The target is a DUF6894 domain-containing protein from Bradyrhizobium.

Target sequence: MAIYYFDLRDGDEIVPDEEGVELRDLLAVQEEAARALAGLSWDSVQNFKGAQSHRMSIEVRDTHGPVMQVRFVFDITRWQ

Starting nanobody, numbered sequentially along its chain: QVQLQESGGGLVQAGGSLRLSCAASGRTFRLYNMGWFRQAPGKEREFVATVRYGGGRTVYADFVKGRFTLSRDNAKNMVYLQMNSLKPEDTAVYYCGASSSLRNVTPPESYKYWGQGTQVTVSS

Predicted structure:
């Protein structure tokens, strides 16, 4: 068990995780980050107004530094 | 940093309805869990309802489920608590809070930012 911090990023906006979550291994960390990103991405996609690109990420760190990053990039290319 | 301001409180007869609003400042609003808590005189602040970041899952305290509806509008930085079928025991100061916690959305300790509160009084 170790404590991990899940910072939420949407474009240039970031909200640091100040509480942290105790998780048993890196697979659990990955699952938690993916779940958080899916929730955040769903809302962002529903609120697009003419945007053709958008970037979001969950940036995970522990007490020693960065651990992993999960990214969502939404990019629309129209050829018509 | 988030600044919060509640409104919509007042005096209402039992069985009546009120709609509380919470206006939030800042561009990071949608990244916070947003919750309502209440505090009656002589009691501790207690969880009422929260909606997770992004437009995620809503969680209600057992005592208010079915009577209250929580919603958020990320475009307007607003949170709303529709309170129906009000009872005298719902009388309290209602507080809006913001949390960046991924998991613990019901303890008041997980909320770092609070509004000043709005009084709800339900007469019998």
């Amino acid at each position: 068990m170790a404590i991990y911090y899940f910072d939420l990023r949407d474009g240039d906006e970031i909200v640091p995780d100040e509480e942290g979550v105790e998780l048993r291994d890196l697979l659990a960390v990955q699952e938690e980050a993916a779940r958080a990103l899916a929730g955040l991405s769903w809302d962002s996609v529903q609120n697009f107004k003419g945007a053709q690109s958008h970037r979001m990420s969950i940036e995970v760190r522990d007490t020693h530094g960065p651990v992993m990053q999960v990214r969502f990039v939404f990019d629309i290319t129209r050829w018509q | 940093q988030v600044q919060l301001q509640e409104s919509g409180g007042g005096l209402v007869q039992a069985g009546g309805s009120l709609r509380l609003s919470c206006a939030a400042s800042g561009r990071t609003f949608r990244l916070y869990n947003m919750g309502w808590f209440r505090q009656a005189p002589g009691k501790e602040r207690e969880f009422v309802a929260t909606v997770r970041y992004g437009g995620g899952r809503t969680v209600y305290a057992d005592f208010v489920k079915g009577r209250f509806t929580l919603s958020r509008d990320n475009a307007k930085n607003m949170v709303y608590l529709q309170m129906n079928s009000l009872k005298p025991e719902d009388t309290a100061v209602y507080y809006c809070g913001a949390s960046s916690s991924l998991r613990n959305v019901t303890p008041p300790e997980s909320y770092k930012y609070w509004g000043q509160g709005t009084q709800v009084t339900v007469s019998s």

Every structure and every effect on binding described here is a computational prediction, not a measurement.

## Round 1: Y32W

Problem: Does Y32W strengthen the binder's hold on the target? Our reference, the best design so far, is the starting nanobody.

Solution: No, predicted binding gets weaker. In CDR1, Y32 rests against target V15, whereas the tryptophan variant cannot be placed reliably on the target. The larger ring may not fit the space.

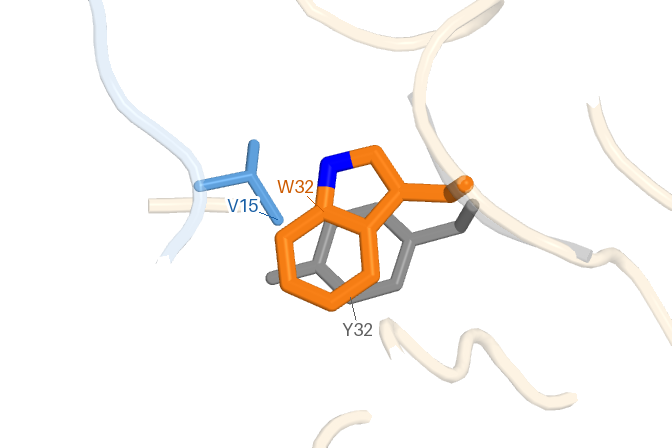
Y32W beside target V15, with the old side chain in gray, the new one in orange and the target in blue. Here and below, any dashes link polar atoms that lie close in one sampled model; the text counts only contacts that most of the models share.

## Round 2: R30I+G55L

Problem: Would you label R30I+G55L a gain, a loss or neutral for binding?

Solution: A large predicted loss. Isoleucine cannot keep the salt bridge from CDR1's R30 to target D10, and leucine adds bulk where CDR2's G55 grazes target D43. Either could be responsible, and the variant has no dependable pose to inspect.

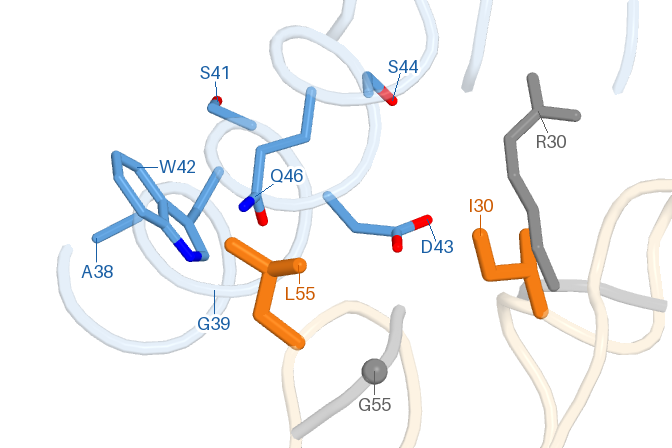
R30I+G55L laid onto the earlier pose, with target residues including W42, D43 and S44.

## Round 3: S110D

Problem: How is binding affected by S110D?

Solution: Negatively, in the prediction. S110 in CDR3 hydrogen-bonds to target E19. The variant's placement is uncertain, but aspartate would put one negative charge beside another, a plausible source of repulsion.

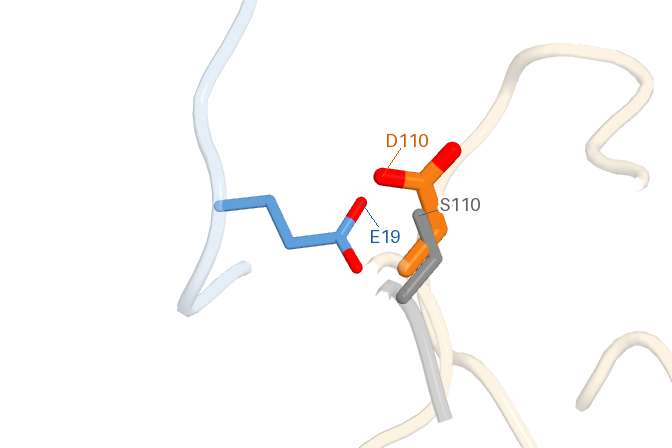
S110D with target E19.

## Round 4: G54N

Problem: Suppose we introduce G54N. What happens to binding?

Solution: Predicted binding stays about level, so the reference stands. G54 in CDR2 only brushes target D43, and asparagine only brushes target S44. Trading one marginal contact for another seems to offer little.

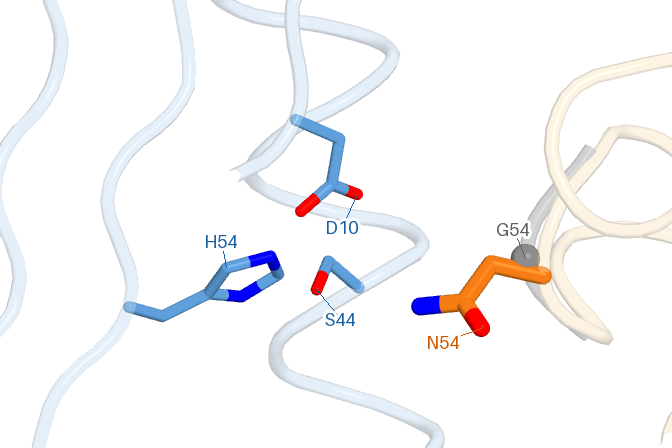
G54N with target D10, S44 and H54, the old binder laid onto the new pose.

## Round 5: R27S+S100K

Problem: If the reference acquires R27S+S100K, which way does binding move?

Solution: Downward, the prediction says. R27 in CDR1 lies against target E13, while S100 in CDR3 skims the target from V15 to E18. No reliable pose emerges for the variant. Lysine might seem suited to that acidic stretch, but it may be too long, or shortening R27 may be the real cost.

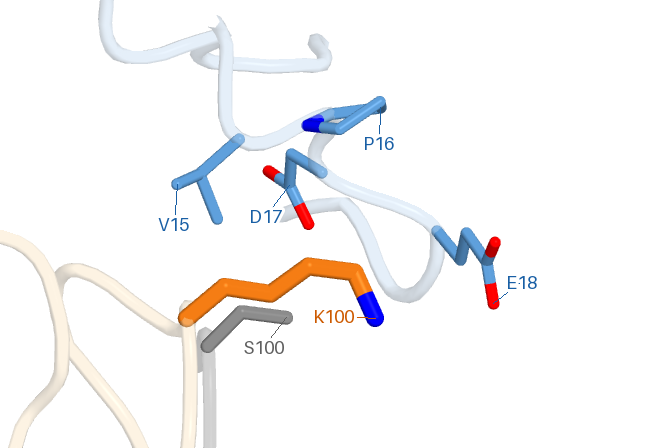
S100K with target V15, P16, D17 and E18.

## Round 6: Y32S

Problem: Is the Y32S variant a poorer binder than the reference?

Solution: Yes, it is predicted to be poorer. Its pose is unresolved, but serine is probably too short to replace tyrosine against target V15. With both a larger and a smaller residue losing, tyrosine's particular shape appears to matter.

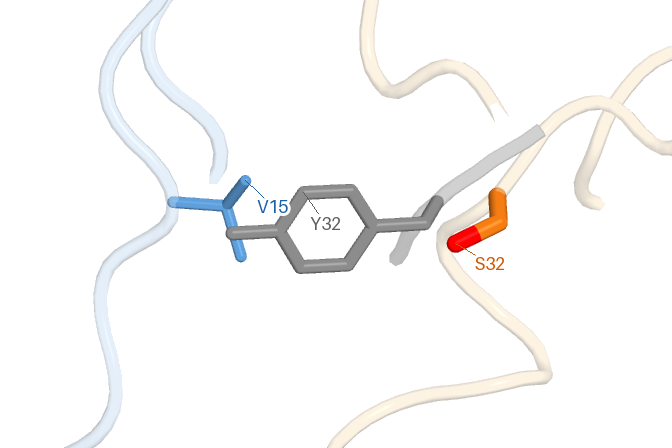
Y32S with target V15.

## Round 7: L31I+Y53K

Problem: Does L31I+Y53K tighten the binder's grip?

Solution: No, modelled binding gets much weaker. L31 in CDR1 contacts target D10, V15 and L40. Y53 in CDR2 sits against target L8 and L40 and hydrogen-bonds to the backbone of A36. The pair changes one side chain's branching and replaces the other's ring with a charged chain, possibly disrupting their shared hydrophobic patch. There is no trustworthy new pose, and we cannot assign the loss to either mutation.

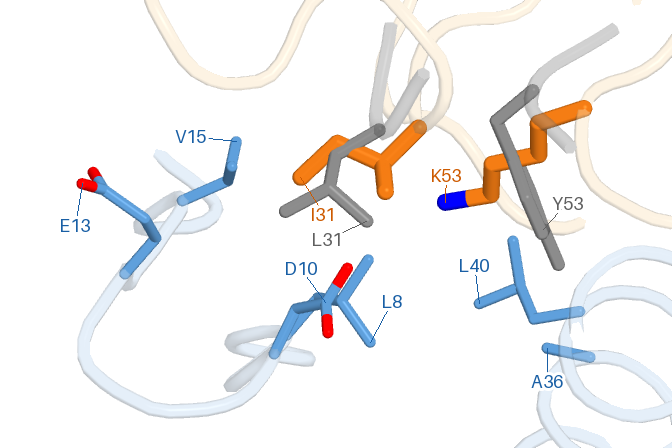
L31I+Y53K with target L8, D10, E13, V15, A36 and L40.

## Round 8: Y53F

Problem: Is Y53F a gain, a loss or neutral?

Solution: A large predicted gain. Phenylalanine gives up the hydrogen bond to the backbone of target A36 and instead packs against that residue, along with L8 and L40. This nonpolar patch may not repay the cost of stripping water from a hydroxyl. Elsewhere, binder K112 gains a salt bridge with target E18. Y53F is carried forward into the reference.

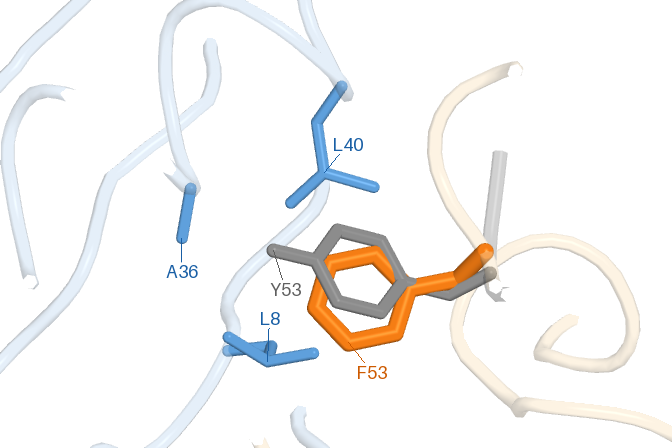
Y53F with target L8, A36 and L40.

## Round 9: T28S+N104S

Problem: How does T28S+N104S affect binding?

Solution: Negatively, as modelled. T28 in CDR1 nestles against target E13 and V15, which serine, one methyl group smaller, hardly reaches. Position 104 in CDR3 grazes target E19 either way. Binder R103 also ends up near the like charge of target R35. Lost packing is a reasonable explanation, though neither mutation is tested alone.

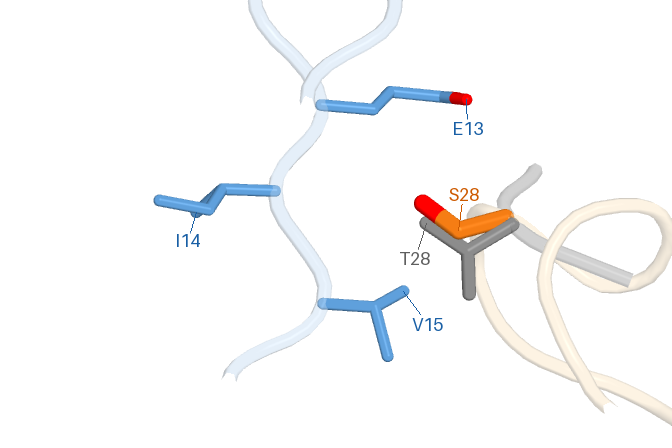
T28S with target E13, I14 and V15.

## Round 10: Y32V+R103H

Problem: Say we introduce Y32V+R103H. What becomes of binding?

Solution: Predicted binding decreases sharply. Valine removes the ring that meets target V15. In CDR3, R103 leans on target V21 and forms a salt bridge with target E32, which the shorter, mostly neutral histidine is unlikely to reproduce. Both changes could hurt, but the variant yields no convincing pose.

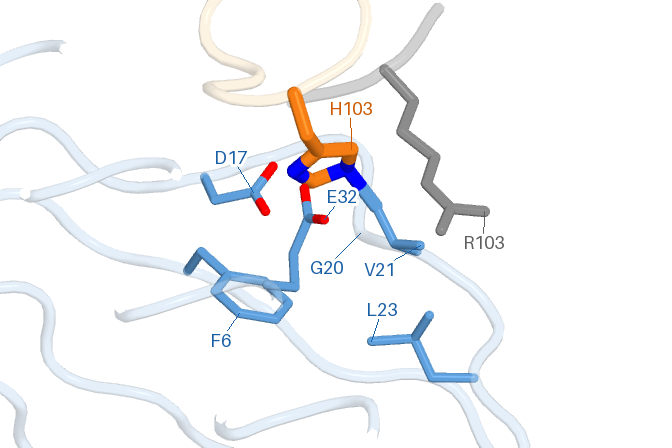
R103H with target residues including V21 and E32.

## Round 11: G54F+N104A

Problem: Imagine the reference acquires G54F+N104A. In which direction does binding move?

Solution: Downward, by prediction. Where glycine made only glancing contacts, F54 packs against target L40, S44, N47 and M56, with a backbone hydrogen bond to N47. A104 has no lasting target contact. The pose shifts, adding salt bridges from binder R30 and R52 to target E13 and D43, respectively. However, binder R27, L31 and F53 lose their respective packing on target E13, L40 and L8, which may outweigh the additions.

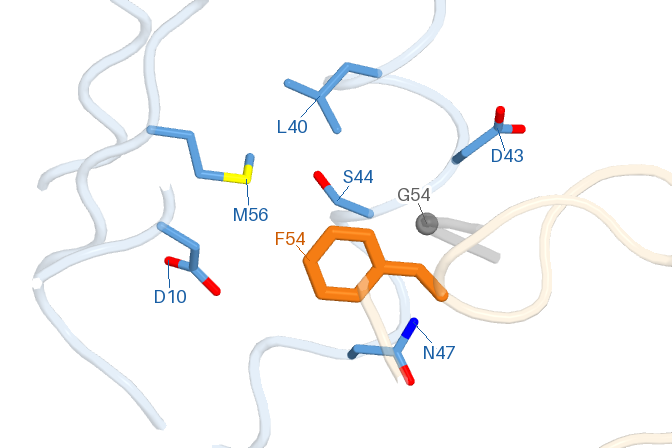
G54F with target residues including L40, S44, N47 and M56, the old binder laid onto the new pose.

## Round 12: G54F

Problem: Does G54F alone make a poorer binder than the reference?

Solution: Yes, a far poorer one in the prediction. The ring reaches target D10, S44, N47, H54 and M56, and the binder again shifts and gains the same two salt bridges. Binder L31 leaves target L40, while binder N74 and S110 lose hydrogen bonds to target D43 and E19. Next to F53, the added ring seems to fit only at the expense of other contacts. By comparison, N104A appears to soften that loss.

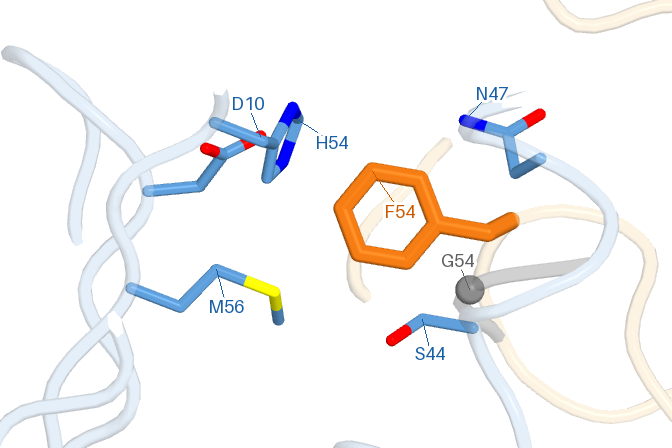
G54F with target D10, S44, N47, H54 and M56, the old binder laid onto the new pose.

## Round 13: F53W+L102R

Problem: Does F53W+L102R strengthen the hold on the target?

Solution: No, computed binding gets far weaker. W53 touches the same target residues as phenylalanine: L8, A36 and L40. In CDR3, L102 lies against target F6 and E32, whereas arginine contacts F6 and L8 and hydrogen-bonds to the backbones of F6 and V15. These contacts do not explain the loss. Burying a charge among nonpolar residues or crowding in a larger ring might.

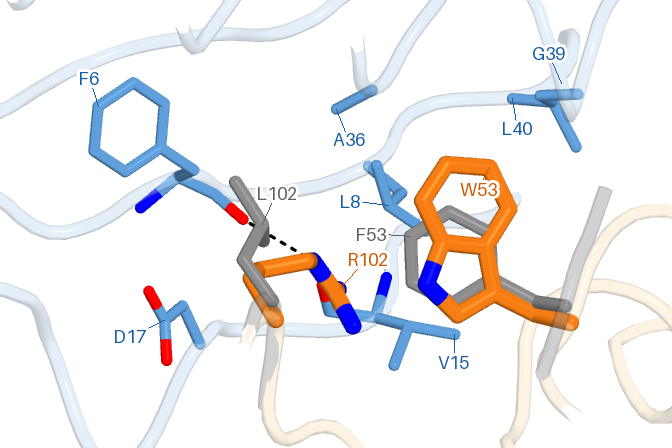
F53W+L102R with target residues including F6, L8, V15, A36 and L40.

## Round 14: F53P+G54F

Problem: Which label fits F53P+G54F: gain, loss or neutral?

Solution: A predicted gain. P53 keeps only target L40, while F54 settles against target D43, S44 and M56 and makes a backbone hydrogen bond to N47. In the shifted pose, binder R103 gains salt bridges with target D17 and E19, and binder L102 trades target F6 for I58. Binder L31 and N74 lose their links to target L40 and D43.

Since G54F alone is so costly, its effect depends on its neighbor, perhaps because proline frees space or reshapes the loop. Both mutations enter the reference.

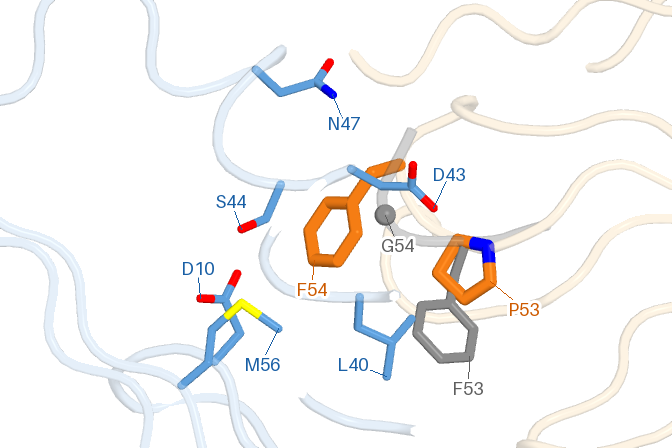
F53P+G54F with target residues including L40, D43, S44, N47 and M56, the old binder laid onto the new pose.

## Round 15: R30Y+G56N

Problem: How is binding affected by R30Y+G56N?

Solution: Hardly at all, in the prediction. R30 now forms salt bridges with target D10 and E13, and tyrosine replaces these with packing and a hydrogen bond to D10. In CDR2, G56 merely grazes target D43, whereas asparagine packs against it and hydrogen-bonds to its backbone and to target N47. Gains and losses may cancel. The reference is unchanged.

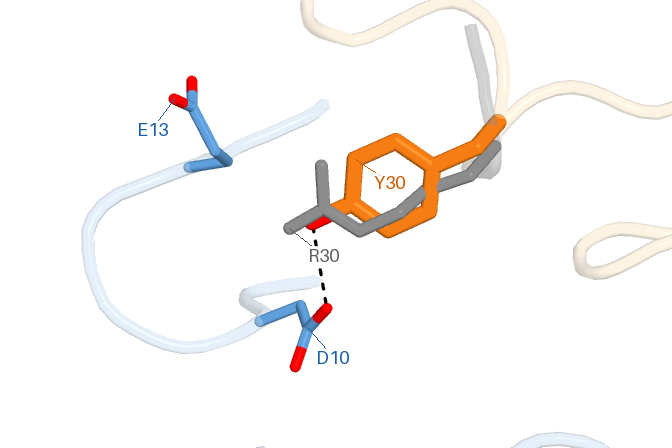
R30Y with target D10 and E13.

## Round 16: L31H+S110R

Problem: Suppose we make L31H+S110R. What happens to binding?

Solution: Modelled binding falls steeply. H31 keeps leucine's contacts with target L8, D10, E13 and V15 and adds a hydrogen bond to D10. R110 turns a hydrogen bond with target E19 into a salt bridge. Both look attractive locally, but binder R27 loses its packing and salt bridge with target E13, and binder R103 its bridge to target D17. Those losses, or the cost of burying a polar histidine, may dominate.

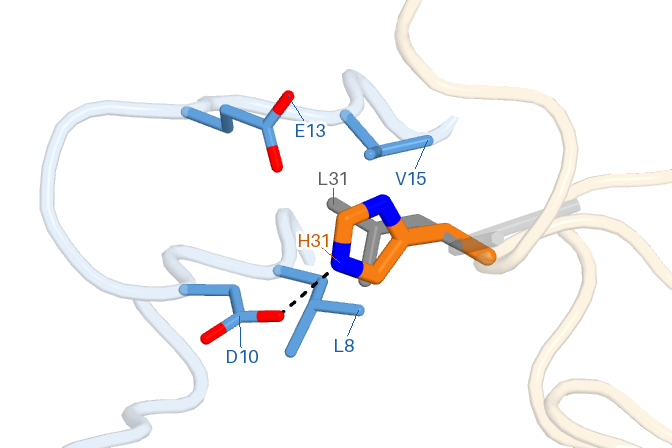
L31H with target L8, D10, E13 and V15.

## Round 17: R30Q

Problem: If the reference picks up R30Q, where does binding go?

Solution: Far downward, as computed. Glutamine offers a hydrogen bond to target D10 in place of salt bridges to D10 and E13. Binder R27 also lets go of target E13, and binder Y113 stops packing against target E18, although L102 regains target F6. Arginine's charge and reach probably help anchor CDR1. In round 15, tyrosine's packing or G56N may compensate for their absence.

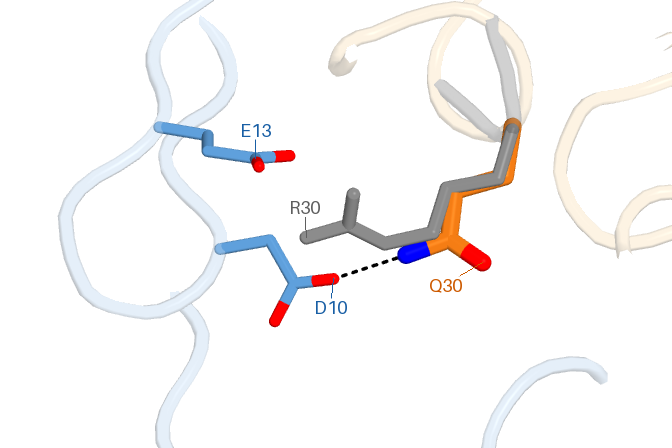
R30Q with target D10 and E13.

## Round 18: R57N+R103N

Problem: Is R57N+R103N a poorer binder than the reference?

Solution: Yes, it is expected to be much poorer. Position 57 in CDR2 scarcely meets target D43 before or after. R103N, however, exchanges salt bridges with target D17 and E19, plus packing on V21, for a hydrogen bond to target E32. Binder R27 also loses its packing against target E13. The contacts point toward R103N, but both mutations remove positive charge near an acidic surface.

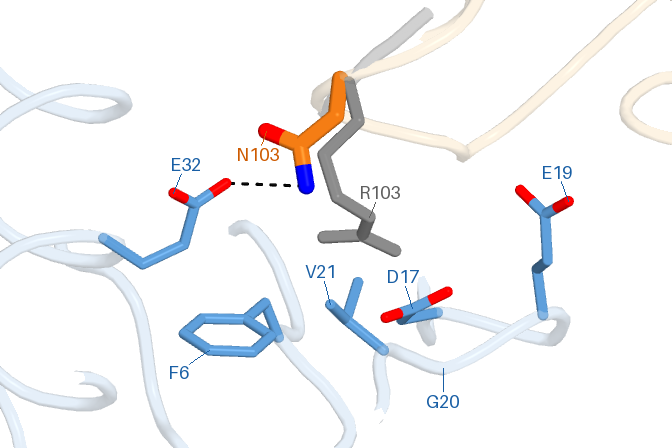
R103N with target residues including D17, E19, V21 and E32.

## Round 19: P53K+L102I

Problem: Does P53K+L102I strengthen how the binder holds the target?

Solution: Yes, it strengthens predicted binding, and both mutations are kept. Like proline, K53 rests on target L40, presumably through its hydrocarbon stem. I102 contacts target F6 and A36, where leucine met A36 and I58. Binder R30 adds packing on target D10, binder S100 gains a hydrogen bond to target E18, and binder R103 switches its salt bridges from target D17 and E19 to E32.

Neither mutation can claim the credit alone. Lysine at 53 also belongs to the losing pair of round 7, so that loss does not rule it out in other surroundings.

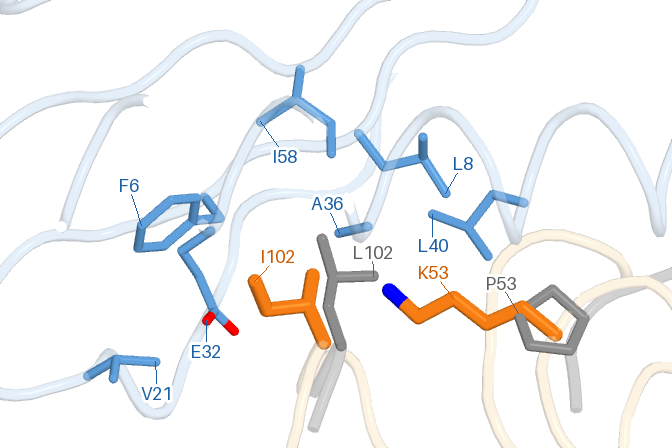
P53K+L102I with target residues including F6, A36, L40 and I58.

## What this target wants

The best design overall carries Y53K+G54F+L102I and is predicted to bind far better than the starting nanobody, with a confidently modelled interface.

Final sequence: QVQLQESGGGLVQAGGSLRLSCAASGRTFRLYNMGWFRQAPGKEREFVATVRKFGGRTVYADFVKGRFTLSRDNAKNMVYLQMNSLKPEDTAVYYCGASSSIRNVTPPESYKYWGQGTQVTVSS

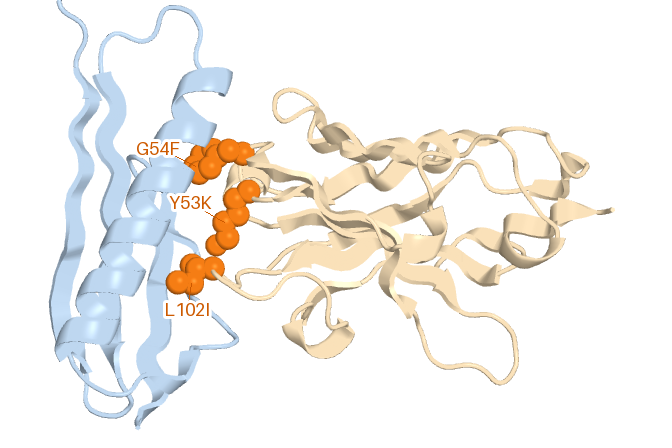
The final complex, with the target in pale blue, the binder in pale orange and the side chains of Y53K+G54F+L102I as orange spheres.

The predictions favor well-placed positive charges alongside closely fitted nonpolar contacts. In CDR1, that means arginines at 27 and 30 facing target E13, with R30 also reaching D10, and T28, L31 and Y32 gathered around target V15.

In CDR2, they favor treating positions 53 and 54 as a unit. Phenylalanine does well at 53 beside glycine, or at 54 beside proline or lysine, where the final design sets it against target D10, L40, D43, S44 and M56. Position 53 keeps its contact with target L40 in every reference.

In CDR3, they favor an aliphatic residue at 102 against target F6 and A36, and arginine at 103 over target V21, within reach of an acid. Serines at 100, 101 and 110 supply hydrogen bonds around target E18 and E19, with binder K112 and Y113 resting on E18.

The predictions disfavor phenylalanine at both 53 and 54, replacing binder Y32, glutamine at 30 and an acid at 110. Extra positive charge is no general remedy either, since variants that add it at 100, 102 or 110 all lose, though each carries a second mutation. A new contact appears to help only when the rest of the interface can accommodate it.